Minibinder design against a bacterial DUF262 domain-containing protein

The target is a bacterial DUF262 domain-containing protein, with the sequence: MTTLSEHQDLILEEIAKARQEIKTDGYDMSVGEIISLYNTDEIKLDPEFQRLFRWKDHQKTKLIESILIGIPIPEIFVAQKDDGTWHVVDGVQRLSTIIQLVGSLKDYPELTLTSCKYIPHLEGKKWVDLPLKIQREFRKIKIKN

The starting binder is: SSSDSSGIRIRVLDLEDALERFVKRNHDNKKAYKLFLKFAKSFTSADGPEALKKFRKIIDEYFGR

Computed backbone of the complex, before any changes:
Amino acid sequence: MTTLSEHQDLILEEIAKARQEIKTDGYDMSVGEIISLYNTDEIKLDPEFQRLFRWKDHQKTKLIESILIGIPIPEIFVAQKDDGTWHVVDGVQRLSTIIQLVGSLKDYPELTLTSCKYIPHLEGKKWVDLPLKIQREFRKIKIKN
Amino acid sequence: SSSDSSGIRIRVLDLEDALERFVKRNHDNKKAYKLFLKFAKSFTSADGPEALKKFRKIIDEYFGR
């Protein structure tokens, strides 16, 4: 007689088999969704990689400015572990910068924007200083088209 | 068309492909070698020494070791 645990293993096997025919595509997520996954430890940024590959403040600001003017964020690549958590392998600094801007990055202070080139009035600003409309657009509550 | 434009595209790789991509893109940074070995050890801790050997071989190949 098949136990509950054996049924769950069979479900996992059937899902894995079905997935072999599906190209690994990905997930389109808002900034807000990613921050939520980070806060619950479902998507993880390795602290040693954050330290080794750390951007300087002007590089972080350049990314934030590019996002605000509409340049798409390049794809983020993760490895999925057996427990279903995602570990970032490409895009650590892009995600850490986004998460730091909103004040959610563990062990880092909130980001102060410096060396602003495209939006000079951002100089010296932090997340809380940005217009509320911009904060909402950045978190991207789903907007069609 | 299907280009909704908003949000961040997350690509999910299996562990070997993820490690290989990470190493391939960063092997010019010599400081990263020991970090990748530690990363591979962390990823394979439940799978035993043969899994770690596989990932160490990949890392060594890209770093020219």

All structures and binding effects described here are computed, and none has been measured.

Trial 1 makes the change L13E in the binder's strand, where Leu13 rests against the target's Phe77 and forms a backbone hydrogen bond with Val78. The change is predicted to be damaging. The binder no longer has a reliable placement, probably because a carboxylate is a poor substitute for leucine against an aromatic ring. The starting design remains the running best.

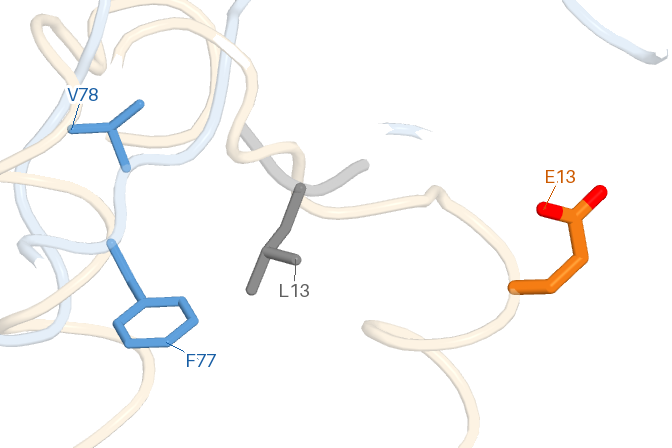
L13E overlaid on the earlier pose beside target Phe77 and Val78, with the old side chain gray, the new one orange and target residues blue. These views use one predicted model apiece and draw its polar contacts as dashes; some don't hold up in repeat predictions, and the text doesn't count them.

Trial 2 makes F22M in the first helix, where Phe22 contacts the target's Phe49, Phe53 and Val89. Computed binding goes up, and this becomes the running best. Met22 keeps Phe49 and Val89 but leaves Phe53, while the binder's Arg11 and Arg21 settle against target Asp25 and Asp90, respectively. A flexible side chain may fit this hydrophobic patch more easily than a rigid ring.

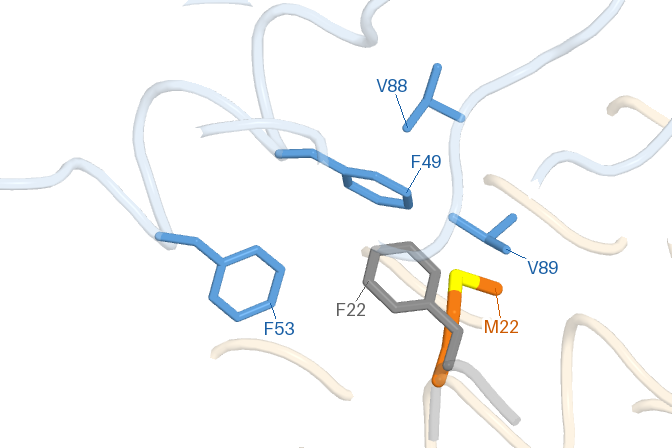
F22M with target Phe49, Phe53, Val88 and Val89.

Trial 3 combines R11S, M22L, A32V and L35M. On the strand, Arg11 contacts target Asp25 and Phe77 and forms a salt bridge with Glu75. In the helices, Met22 meets Phe49 and Val89, Ala32 grazes Leu52, and Leu35 lies against Glu48, Phe49 and Leu52. The set is predicted to be tolerated, without displacing the running best. Ser11 retains the backbone pairing and hydrogen-bonds to Glu75, Leu22 keeps methionine's partners, Val32 sits more firmly on Leu52, and Met35 also reaches Phe53. The extra hydrophobic contact may offset the lost salt bridge.

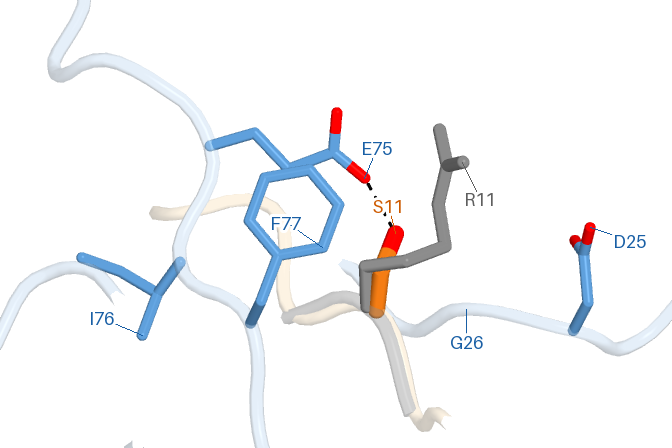
R11S with target Asp25, Gly26, Glu75, Ile76 and Phe77.

Trial 4 makes R9Q, L13V, R21K and N26D. The binder's Arg9 forms salt bridges with target Asp25 and Asp28, Leu13 and Arg21 both touch Phe77, Arg21 also pairs with Asp90, and Asn26 lies against Phe53. The variant ranks lower and is dropped. Its position on the target is uncertain, so no single cause can be identified, though less coverage of Phe77 or a new charge beside Phe53 could contribute.

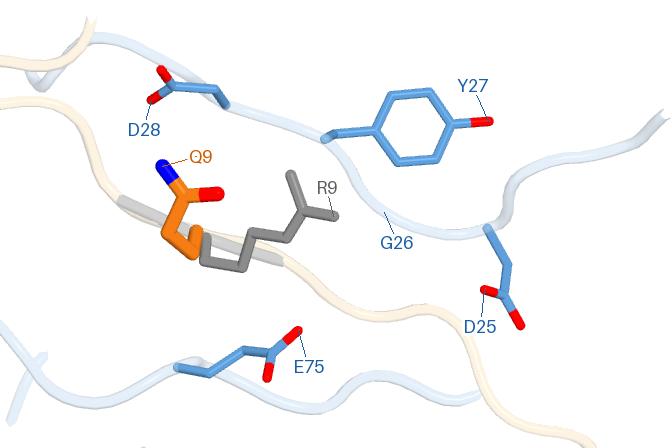
R9Q with target Asp25, Gly26, Tyr27, Asp28 and Glu75.

Trial 5 makes F36M in the second helix, where Phe36 meets the target's Phe49 and Phe53. This is expected to reduce affinity, and Phe36 stays. Met36 has no lasting contact with the target. The swap that helps at position 22 thus does not transfer, perhaps because here the ring's breadth is needed to reach the target's aromatics.

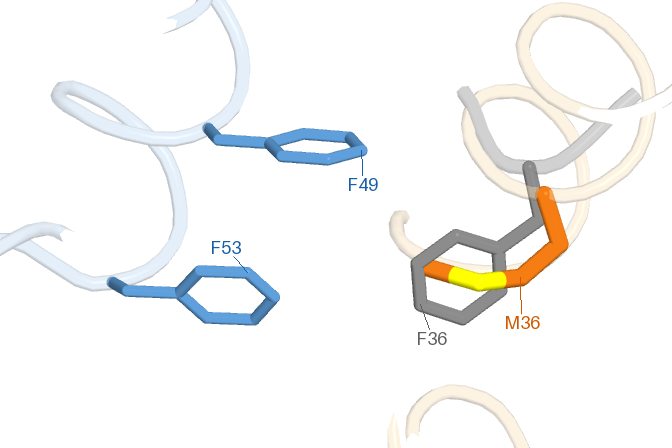
F36M with target Phe49 and Phe53.

Trial 6 combines S2D, S6T, R21L and N29S. Among the binder's loop residues, Ser2 has no stable partner, Ser6 hydrogen-bonds to the backbone of target Lys142, and Asn29 brushes Leu52 and Phe53. Arg21 spans Phe77 and Asp90. The combination is predicted to be harmful and is set aside. Asp2 stays clear of the target, Thr6 loses the hydrogen bond and only skims Ile141, Ser29 skims Leu52, and Leu21 keeps Phe77 but gives up Asp90. The lost polar interactions are a plausible cause.

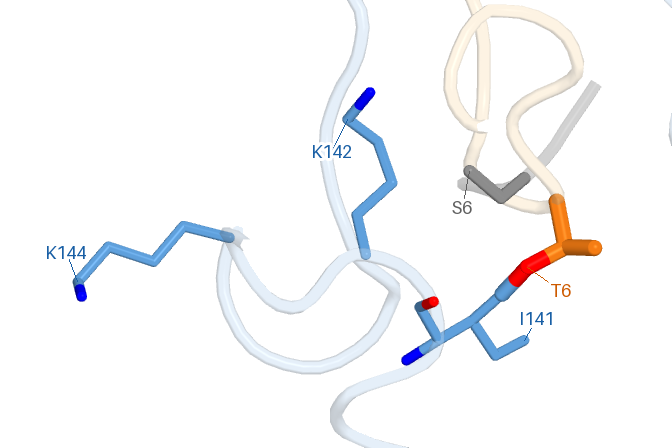
S6T with target Ile141, Lys142 and Lys144.

Trial 7 makes R25Y, L35R and S42D. The binder's Arg25 forms a salt bridge with target Asp90, Leu35 covers Glu48, Phe49 and Leu52, and the backbone of Ser42 hydrogen-bonds to Lys81. Computed binding goes down, leaving the running best unchanged. Tyr25 hardly reaches Asp90, Arg35 bonds to the Glu48 backbone but leaves Leu52, and Asp42 has no lasting partner. The salt bridge from binder Lys38 to Glu48 also disappears. Weaker pairing with the target's acids probably contributes.

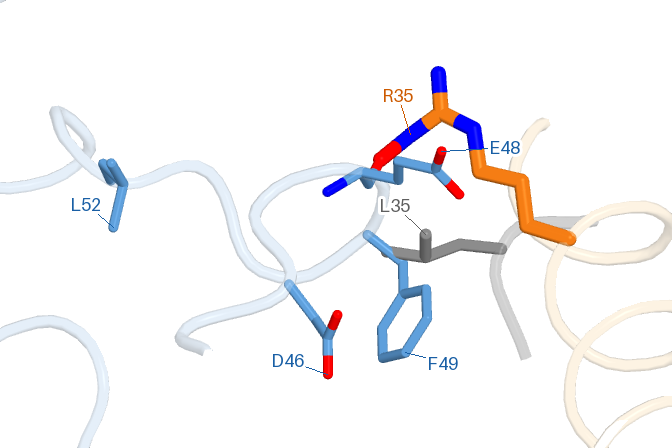
L35R with target Asp46, Glu48, Phe49 and Leu52.

Trial 8 makes R21E, M22I and R25V in the first helix. Both arginines pair with target Asp90, Arg21 also touches Phe77, and Met22 contacts Phe49 and Val89. The variant ranks far lower and is discarded. No dependable binding arrangement emerges. Removing both positive charges and placing an acid near Asp90 is a likely reason, although the branched Ile22 could also fit poorly.

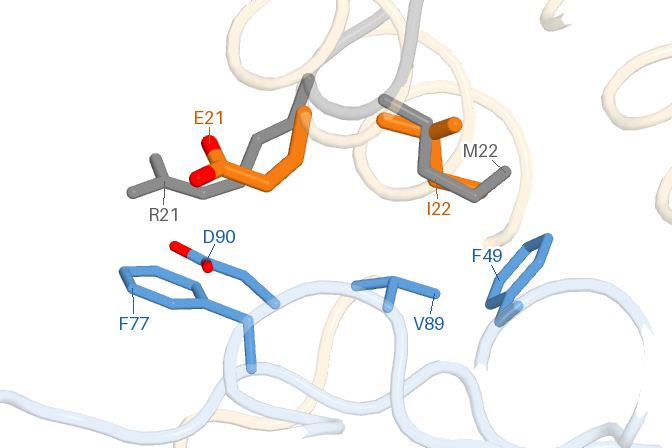
R21E and M22I with target Phe49, Phe77, Val89 and Asp90.

Trial 9 combines R9G, L35V and F39W. The binder's Arg9 pairs with target Asp25 and Asp28 and touches Gly26 and Glu75. Leu35 meets Glu48, Phe49 and Leu52, while Phe39 lies against Phe49, Ala79, His87 and Val89. The set is predicted to be advantageous and becomes the running best. Gly9 keeps only its backbone bond to Ile76, but binder Val12 gains one to Asp25. Val35 holds Phe49 and Leu52, and Trp39 holds Phe49, Ala79 and Val89. Glycine may let the strand settle closer, and valine may make room for the larger ring, but the changes cannot be credited separately. The Arg9 salt bridges appear dispensable in this setting.

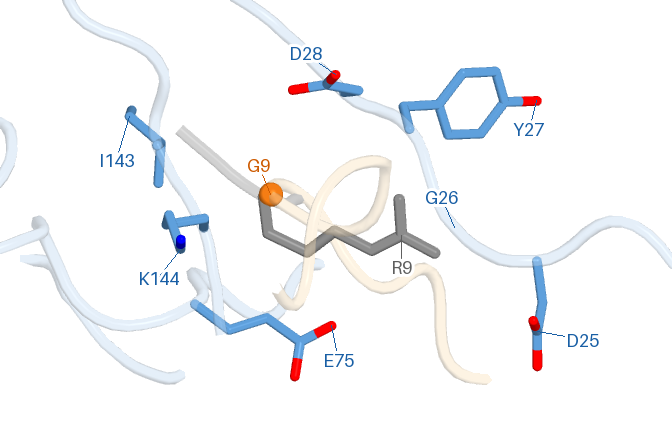
R9G with target Asp25, Gly26, Tyr27, Asp28, Glu75, Ile143 and Lys144.

Trial 10 makes K38R in the second helix, where Lys38 forms a salt bridge with target Glu48. The change is predicted to be harmless but no improvement, so Lys38 stays. Arg38 makes the same bridge, which probably explains the tie. Elsewhere, binder Asp47 comes near the like-charged target Asp82.

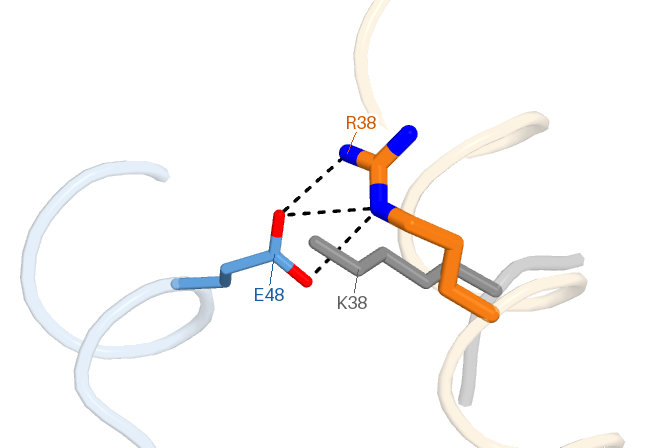
K38R with target Glu48.

Trial 11 makes I8H at the start of the strand, where Ile8 now only brushes the target's Tyr27 and Asp28. This is expected to enhance affinity and is carried forward. His8 lies against Gly26 and Tyr27. A flat, polar ring may suit this edge of the target better than a branched hydrocarbon does.

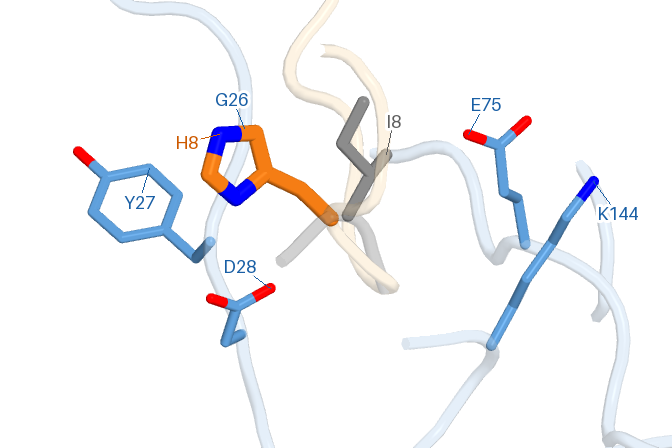
I8H with target Gly26, Tyr27, Asp28, Glu75 and Lys144.

Trial 12 makes M22F, restoring the original residue where Met22 contacts target Phe49 and Val89. The variant ranks lower, and methionine is kept. Phe22 regains Phe53, but the binder's Phe36 loses it, so the two rings may compete for the same surface. As in trial 2, the predictions prefer methionine.

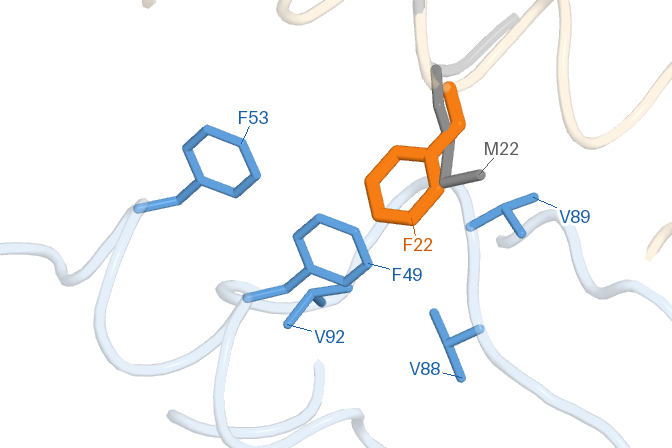
M22F with target Phe49, Phe53, Val88, Val89 and Val92.

Trial 13 makes K31E, K38D, S42R and F43L along the second helix. Lys31 grazes target Leu52, Lys38 pairs with Glu48, Ser42 grazes Lys81, and Phe43 contacts Ala79, Lys81 and His87. The set is predicted to be helpful and becomes the running best. Glu31 and Asp38 contribute little contact, but Arg42 forms salt bridges with Asp46 and Glu48. Leu43 keeps His87 and bonds to Lys81 through its backbone, while the binder's Val12 and Leu13 newly engage Gln80. Position 42 may be a better place for the positive charge, and the smaller Leu43 may allow closer strand pairing, though neither is tested alone.

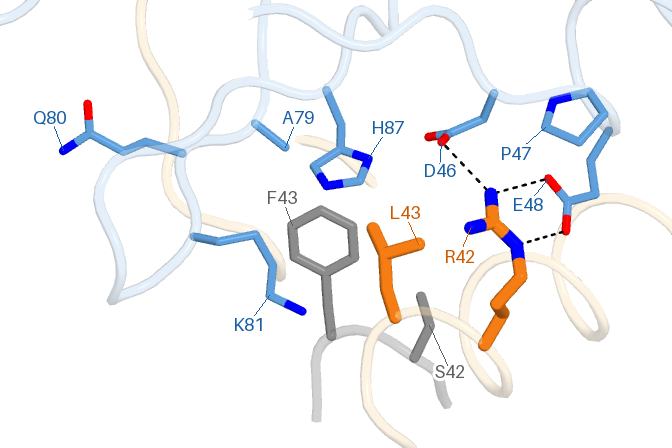
F43L and S42R with target Asp46, Pro47, Glu48, Ala79, Gln80, Lys81 and His87.

Trial 14 combines R21Y, R25K and A40F. The binder's Arg21 touches target Phe77 and pairs with Asp90, Arg25 now only skims Asp90, and Ala40 has no regular partner. Computed binding goes down, and the set is not kept. Tyr21 contacts Phe77 and hydrogen-bonds to Asp90, Lys25 takes up the salt bridge, and Phe40 stays off the target. These contacts do not readily explain the decline.

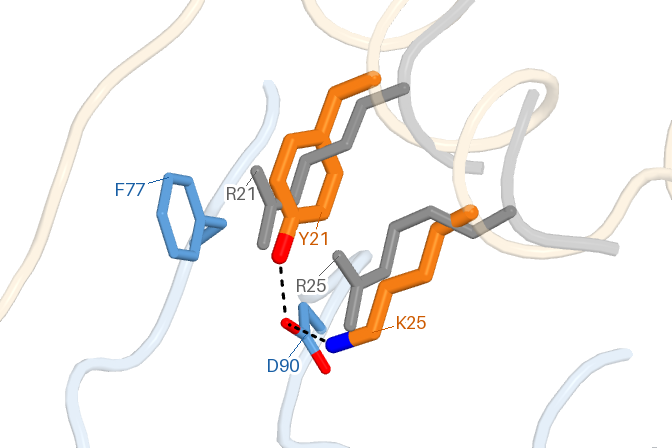
R21Y and R25K with target Phe77 and Asp90.

Trial 15 makes R11V, R21Y and D38R. The binder's Arg11 forms salt bridges with target Asp25 and Glu75, Arg21 forms one with Asp90, both touch Phe77, and Asp38 lightly meets Glu48. The variant ranks about level, so the running best stands. Val11 loses the salt bridges but keeps Phe77 and the backbone bonds to Ile76 and Val78. Tyr21 again hydrogen-bonds to Asp90, and Arg38 only grazes Glu48. Together with trial 3, this suggests that the backbone at position 11 matters more than its charge, and tyrosine at 21 need not be harmful.

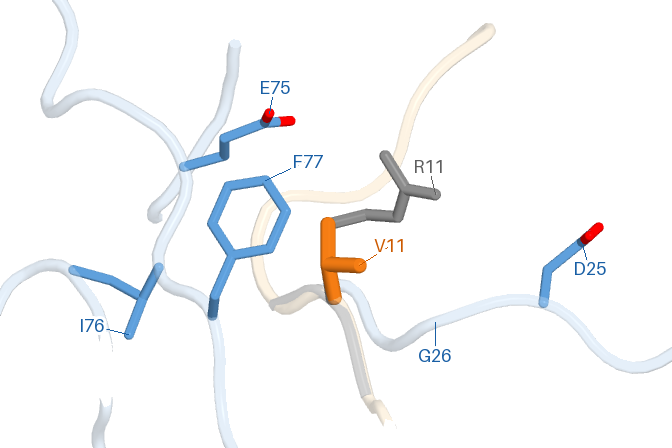
R11V with target Asp25, Gly26, Glu75, Ile76 and Phe77.

Trial 16 combines R11H, L13Q, D14I and L43F. The binder's Arg11 pairs with target Asp25 and Glu75, Leu13 covers Phe77 and makes backbone bonds to Val78 and Gln80, Asp14 brushes Gln80, and Leu43 meets Lys81 and His87. The set is predicted to be severely damaging and is dropped. The binder has no trustworthy placement. Gln13 is a suspect, since every variant lacking Leu13 behaves this way, but only trial 1 isolates that position.

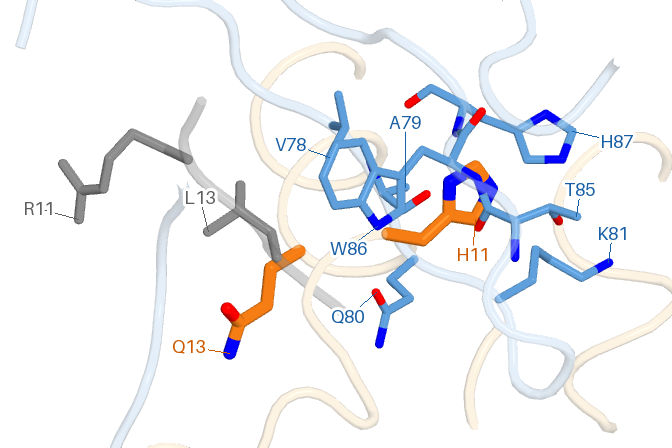
R11H and L13Q overlaid on the earlier pose, with target Val78, Ala79, Gln80, Lys81, Thr85, Trp86 and His87.

The best design overall comes from trial 13 and carries I8H, R9G, F22M, K31E, L35V, K38D, F39W, S42R and F43L. It ranks far above the start, with a confidently predicted interface. Its sequence is: SSSDSSGHGIRVLDLEDALERMVKRNHDNKEAYKVFLDWAKRLTSADGPEALKKFRKIIDEYFGR

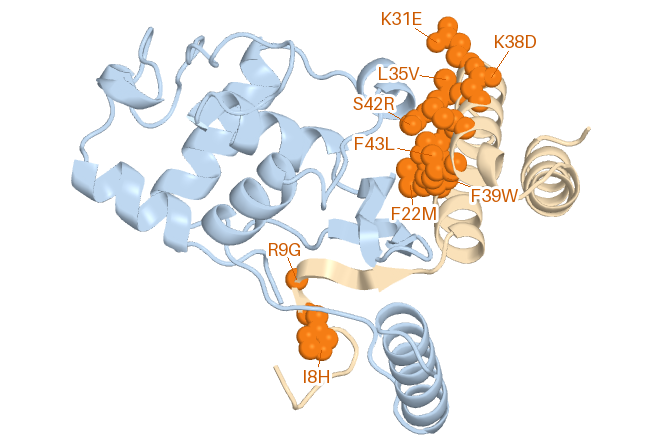
The final complex, with the target pale blue, the binder pale orange and side chains that differ from the start as orange spheres.

The predictions favor a binder strand, residues 9 to 13, whose backbone pairs with the target's Asp25 and Tyr27 on one side and Ile76, Val78 and Gln80 on the other. Binder Ile10 and Val12, never varied, supply hydrophobic contact around target Tyr27, Val78 and Trp86, and Leu13 covers Phe77. Histidine is preferred to isoleucine at position 8, glycine can serve at 9, and 11 appears more permissive.

For the target's hydrophobic patch of Phe49, Leu52, Phe53 and Val89, they favor methionine at binder position 22 and phenylalanine at 36, with Val35 and Trp39 as a compatible pair. Around that patch, the best design answers Asp90 with Arg21, answers Asp46 and Glu48 with Arg42, and sets Leu43 against His87. The predictions argue against an acid at 13, phenylalanine at 22 and methionine at 36. Less firmly, because these changes come in groups, they discourage other replacements of Leu13 and leaving Asp90 without a positive or hydrogen-bonding partner at position 21.